User: A loop lysine, right after a helical arginine, stands out in this site on a SnoaL-like domain-containing protein from Alphaproteobacteria.

The target sequence is: MVRFLDAWARKSVEDIISMVTDDVVLESAFGPDSHGKRFVGKKAFAEGTVRFFDVLKDMSSKDRTYAIMGDKGFTEATRTYTDAAGKRVTVRVCDIFDFRDGKVSSKRAYIKQLTAE

The starting antibody Fv is: VH: EVQLQESGPSLVKPSQTLSLTCSVTGDDLDFKLSSWIRKFPGNKLEYMGYILNDEIYFYHPSLKSRISITRDTSKNQYYLQLNSVTTEDTATYYCARRSLRYWGQGTSVTVSS VL: DIVLTQSPATLSVTPGDSVSLSCRASQSVNKNLHWYQQKSHESPRLLIKYTSESLSGIPSRFSGSGSGTDFTLSINSVETEDFGMYFCQQSQNRLYTFGGGTKLEIK

Model: That is target K11, beside R10, numbering sequentially along each chain. All structures and binding effects here are computed, not measured.

User: Suppose the first trial introduces light-chain N30Q and N32D. What happens to binding?

Model: Predicted binding increases, making this the current lead. In CDR-L1, N30 has no stable contact, whereas the longer glutamine hydrogen-bonds to the target's M59 backbone and rests against its S60. N32 only grazes target A9 and R10, while aspartate forms a salt bridge with K11. Either mutation could be responsible.

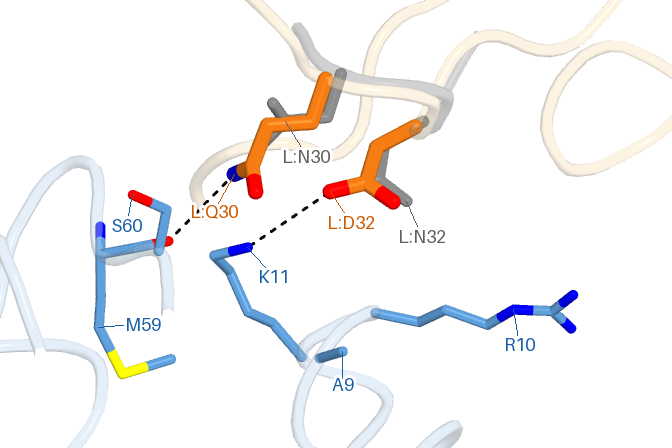
Light-chain N30Q and N32D near target K11, M59 and S60, with old side chains gray, new ones orange and target residues blue. Only one of the repeated predictions is pictured each time, with dashes for its possible hydrogen bonds; the discussion ignores those that don't recur across predictions.

User: Should I prioritize heavy-chain E55S with light-chain D32N?

Model: No particular reason; predicted binding is about unchanged, so the lead stays. Serine removes a CDR-H2 negative charge close to target E47, but asparagine gives up the K11 salt bridge, and light-chain Q30 loses its hydrogen bond. The effects may cancel.

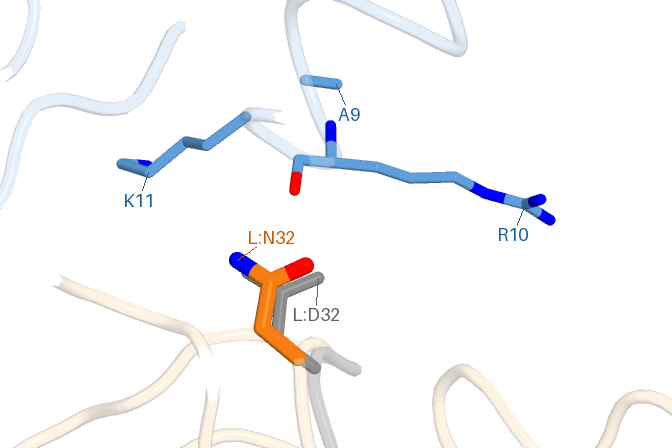
Light-chain D32N near target A9, R10 and K11.

User: With light-chain Q30Y and Y50W, is binding tightened or loosened?

Model: Greatly loosened, by the look of the prediction. Q30 lies against target M59 and S60, and Y50, in CDR-L2, against R10. Larger side chains might crowd those spots, but the variant has no reliable placement, so contacts cannot explain the loss.

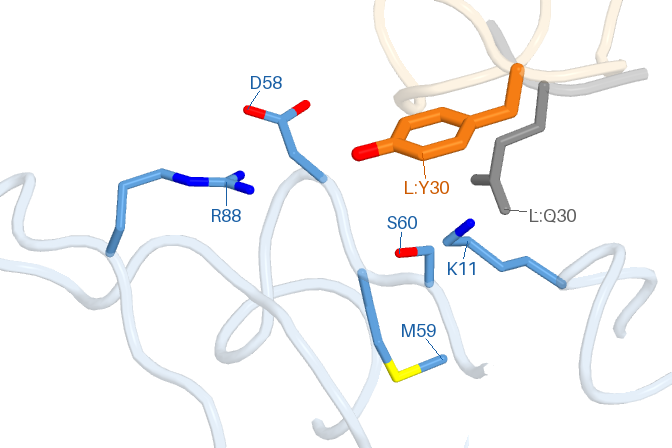
Light-chain Q30Y near target D58, M59 and S60.

User: What happens if I introduce heavy-chain S99R and light-chain Q30T?

Model: Predicted binding stays roughly put, as does the lead. In CDR-H3, arginine trades serine's hydrogen bonds to target E14 for one to the K11 backbone, plus contact with S12. The shorter threonine loses the target's M59 and just brushes S60. Gains plausibly offset losses.

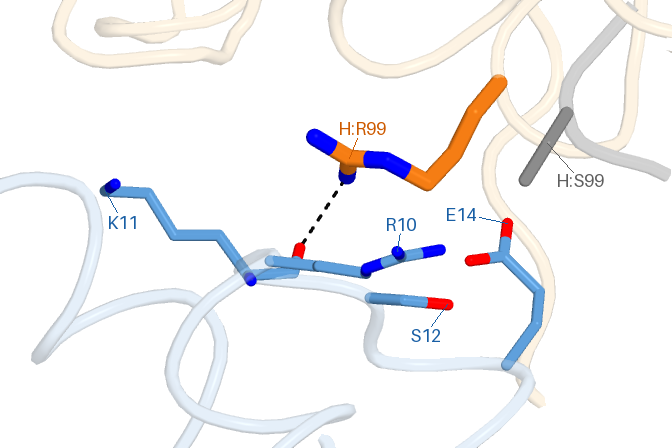
Heavy-chain S99R near target K11, S12 and E14.

User: Do heavy-chain R98Y and light-chain R94H deserve priority?

Model: Not especially; computed binding is similar, and neither is kept. R98 scarcely meets target E14, while tyrosine leans on it and hydrogen-bonds to D15. In CDR-L3, histidine exchanges arginine's salt bridge with target D54 for contact with F53, suggesting that charge pair is replaceable.

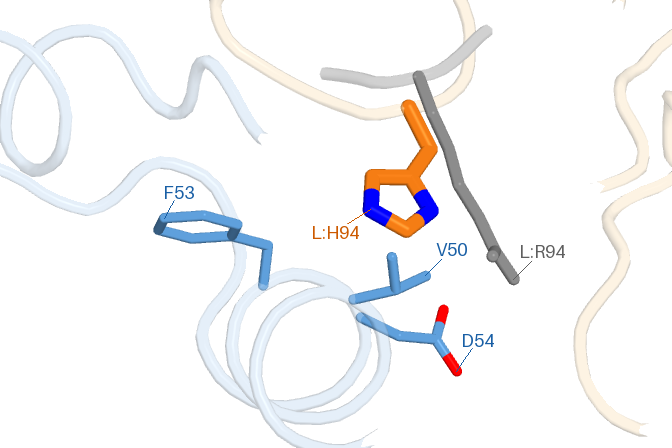
Light-chain R94H near target V50, F53 and D54.

User: Do light-chain Y50E and R94N tighten or loosen binding?

Model: They loosen it sharply in the prediction. Glutamate might seem suited to target R10, but it removes the ring lying against that arginine, while asparagine cannot keep the D54 salt bridge. No dependable pose emerges, so the cause is uncertain.

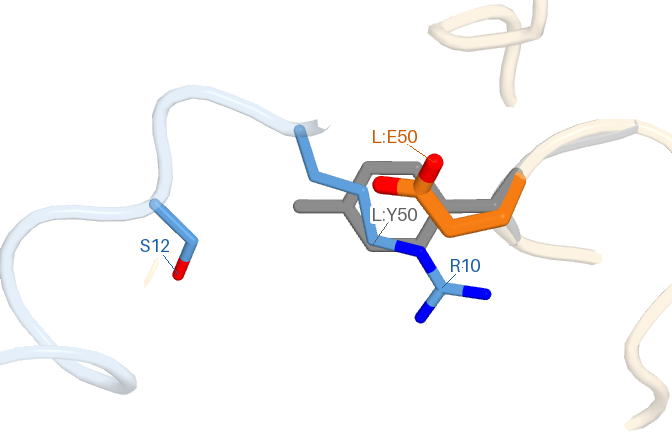
Light-chain Y50E near target R10 and S12, with the variant overlaid on the earlier design's pose.

User: Say I introduce heavy-chain F58S and light-chain D32L. How does binding respond?

Model: It is predicted to increase, and both mutations join the current lead. Leucine replaces the K11 salt bridge with contact against target R10 and K11, whose long carbon stems can accommodate a hydrophobic neighbor. F58 has no lasting contact, and serine only skims target D54, but heavy-chain Y50 now reaches target V50 and hydrogen-bonds to D54. The smaller residue may make room, though the credit cannot be divided.

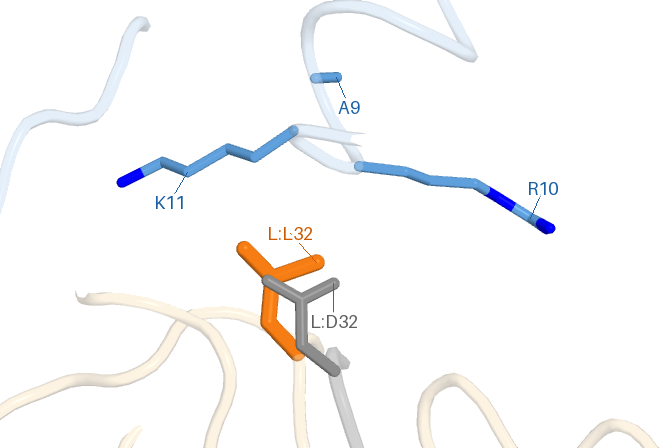
Light-chain D32L near target A9, R10 and K11.

User: Should I prioritize light-chain Q30N and L32N?

Model: No; predicted binding falls steeply. N30 hardly reaches target S60, N32 loses leucine's close fit against R10 and K11, and light-chain Q92 loses a hydrogen bond to K11. Shortening one side chain and making the other polar appears to weaken this whole patch.

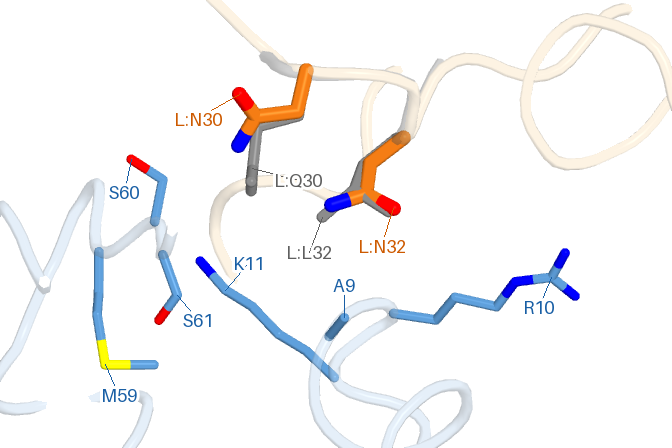
Light-chain Q30N and L32N near target R10, K11 and S60.

User: Is binding tighter or looser with heavy-chain I56V and light-chain R94M?

Model: Tighter, going by the prediction, and this becomes the current lead. Valine keeps isoleucine's contacts with target E47 and V50 and adds R51, which also gains a backbone hydrogen bond with heavy-chain E55. R94, by now bonded to the target's K11 backbone, gives way to methionine lying against F53 and D54. A flexible nonpolar chain plausibly suits that aromatic ring, though neither mutation is tested alone.

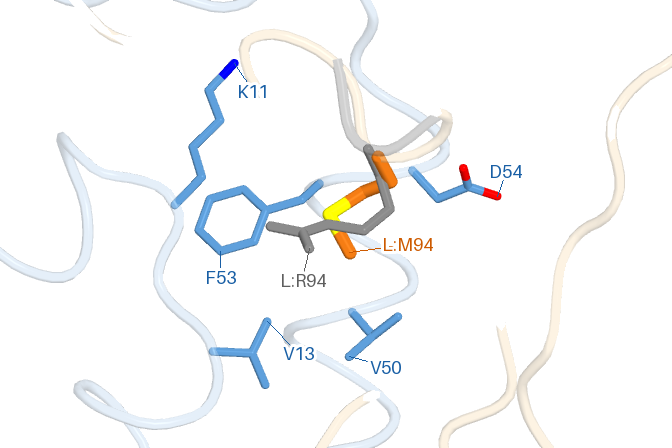
Light-chain R94M near target K11, F53 and D54.

User: What if I introduce heavy-chain F31Y and L33G?

Model: Predicted binding decreases. In CDR-H1, tyrosine keeps phenylalanine's contacts with target I17, K42 and K43, but glycine loses the backbone hydrogen bond that L33 makes to E14. Glycine's flexibility may unsettle the loop, making it the likelier culprit.

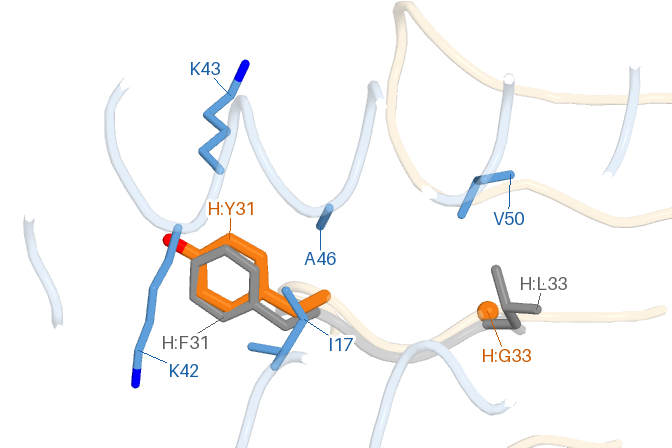
Heavy-chain F31Y and L33G near target I17, K42 and K43.

User: Are heavy-chain S58N and light-chain Q27E worth prioritizing?

Model: No, computed binding falls. Serine hydrogen-bonds to target D54 in the current lead, and asparagine does too. But Q27, in CDR-L1, hydrogen-bonds to target D58, and glutamate puts a like charge there instead. Repulsion is the probable cost.

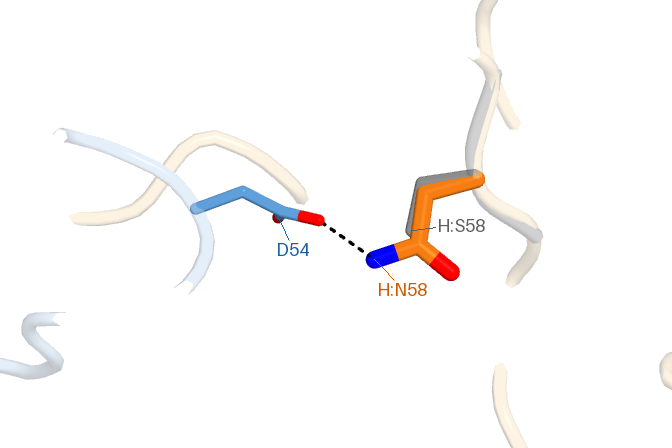
Heavy-chain S58N beside target D54.

User: With heavy-chain L52N and light-chain Y50Q, does binding tighten or loosen?

Model: It looks far looser in the model. Leucine covers target A46, E47 and V50, while polar asparagine retains only V50. Glutamine still meets target R10, but light-chain E53 loses its salt bridge to that arginine. Two separate patches seem to suffer together.

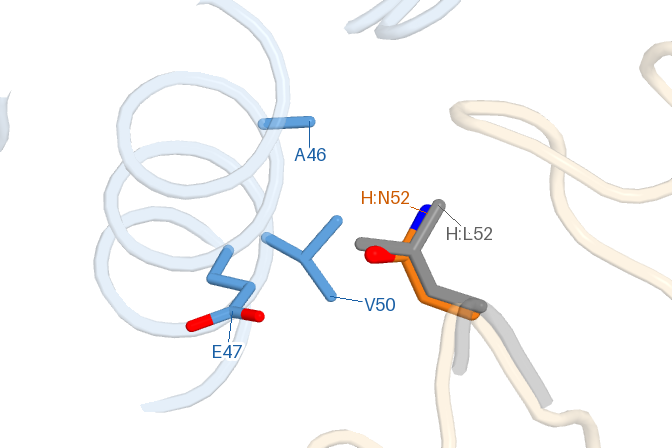
Heavy-chain L52N near target A46, E47 and V50.

User: Suppose I introduce heavy-chain Y50L and E55N. What happens?

Model: Predicted binding holds about level, leaving the lead unchanged. Leucine loses tyrosine's contact with target V50, while asparagine keeps glutamate's contacts and adds a hydrogen bond to target E47, perhaps compensating.

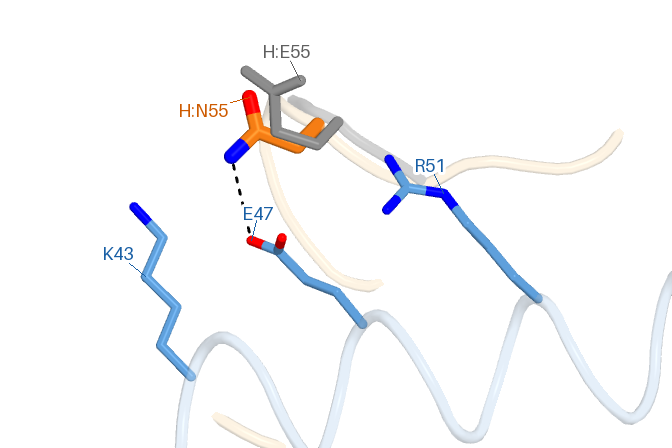
Heavy-chain E55N near target K43, E47 and R51.

User: Should heavy-chain V56H with light-chain M94W be a priority?

Model: No, binding is expected to fall. Histidine keeps target E47 but loses V50 and R51, and tryptophan keeps D54 but loses F53. Heavy-chain E55 gains a salt bridge with target K43, yet loses its R51 bond and sits near the like-charged E47. The rings seem to fit these hydrophobic spots less well.

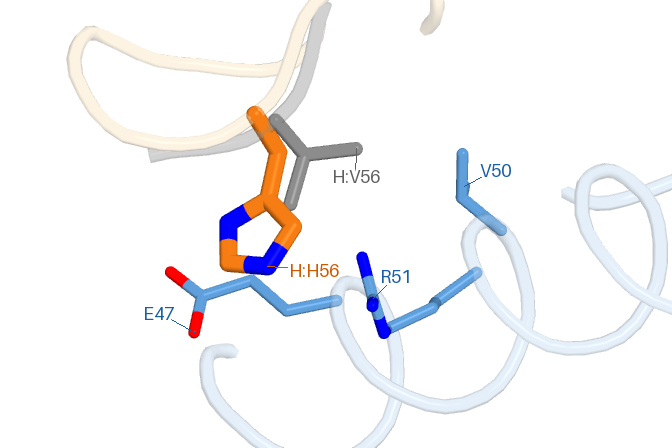
Heavy-chain V56H near target E47, V50 and R51.

User: Do light-chain Y50K and N93D tighten binding or loosen it?

Model: They loosen it greatly, as modelled. Lysine still touches target R10 and forms a salt bridge with D6, but light-chain E53 loses its bridge to R10. N93 rests on target K57 and hydrogen-bonds to both the backbone and side chain of D58. Aspartate loses those bonds and only grazes K57, probably because it lacks the amide donor and repels D58.

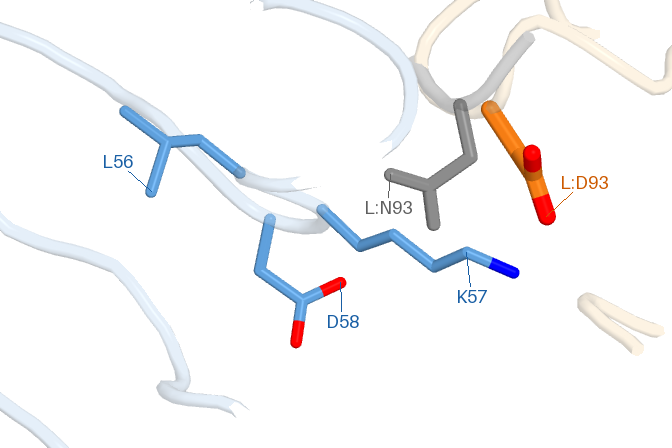
Light-chain N93D near target L56, K57 and D58.

User: Which design comes out best overall?

Model: The one carrying heavy-chain I56V and F58S with light-chain N30Q, N32L and R94M. Its predicted binding is far better than the start's, with a confidently modelled interface.

Its sequence is: VH: EVQLQESGPSLVKPSQTLSLTCSVTGDDLDFKLSSWIRKFPGNKLEYMGYILNDEVYSYHPSLKSRISITRDTSKNQYYLQLNSVTTEDTATYYCARRSLRYWGQGTSVTVSS VL: DIVLTQSPATLSVTPGDSVSLSCRASQSVQKLLHWYQQKSHESPRLLIKYTSESLSGIPSRFSGSGSGTDFTLSINSVETEDFGMYFCQQSQNMLYTFGGGTKLEIK

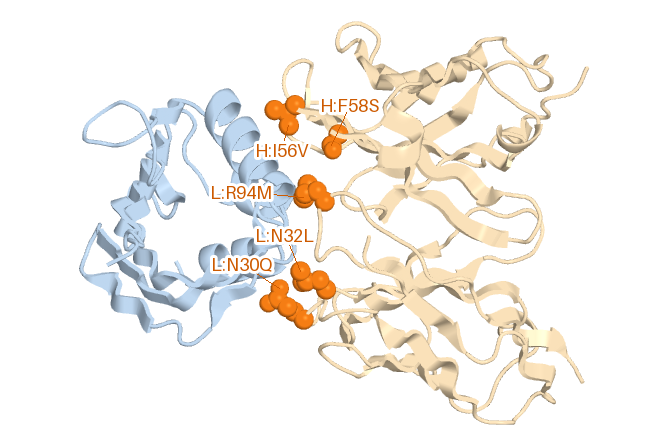
The final complex, target pale blue and binder pale orange, with side chains that differ from the start as orange spheres.

User: So what does this target want from a binder?

Model: Around target R10 and K11, the predictions favor light-chain leucine at 32 and tyrosine at 50, with E53 supplying a salt bridge. Every variant replacing that tyrosine fares far worse, though each carries a second mutation. Along target K57 to S60, they favor neutral amides that can donate hydrogen bonds: light-chain Q27, Q30, Q92 and N93.

On the target helix spanning A46 to D54, they favor aliphatic side chains, namely heavy-chain L52 and V56 and light-chain M94, with small, polar heavy-chain S58 beside D54. Heavy-chain F31 covers target I17, K42 and K43, while heavy-chain L33 holds E14 through its backbone.

With the caution that all mutations come in pairs, the predictions disfavor acidic residues near target D58, rings at heavy-chain 56, tryptophan at light-chain 94, a polar residue at heavy-chain 52 and glycine at heavy-chain 33. Close-fitting contacts and neutral hydrogen bonds appear to serve this site better than extra charge.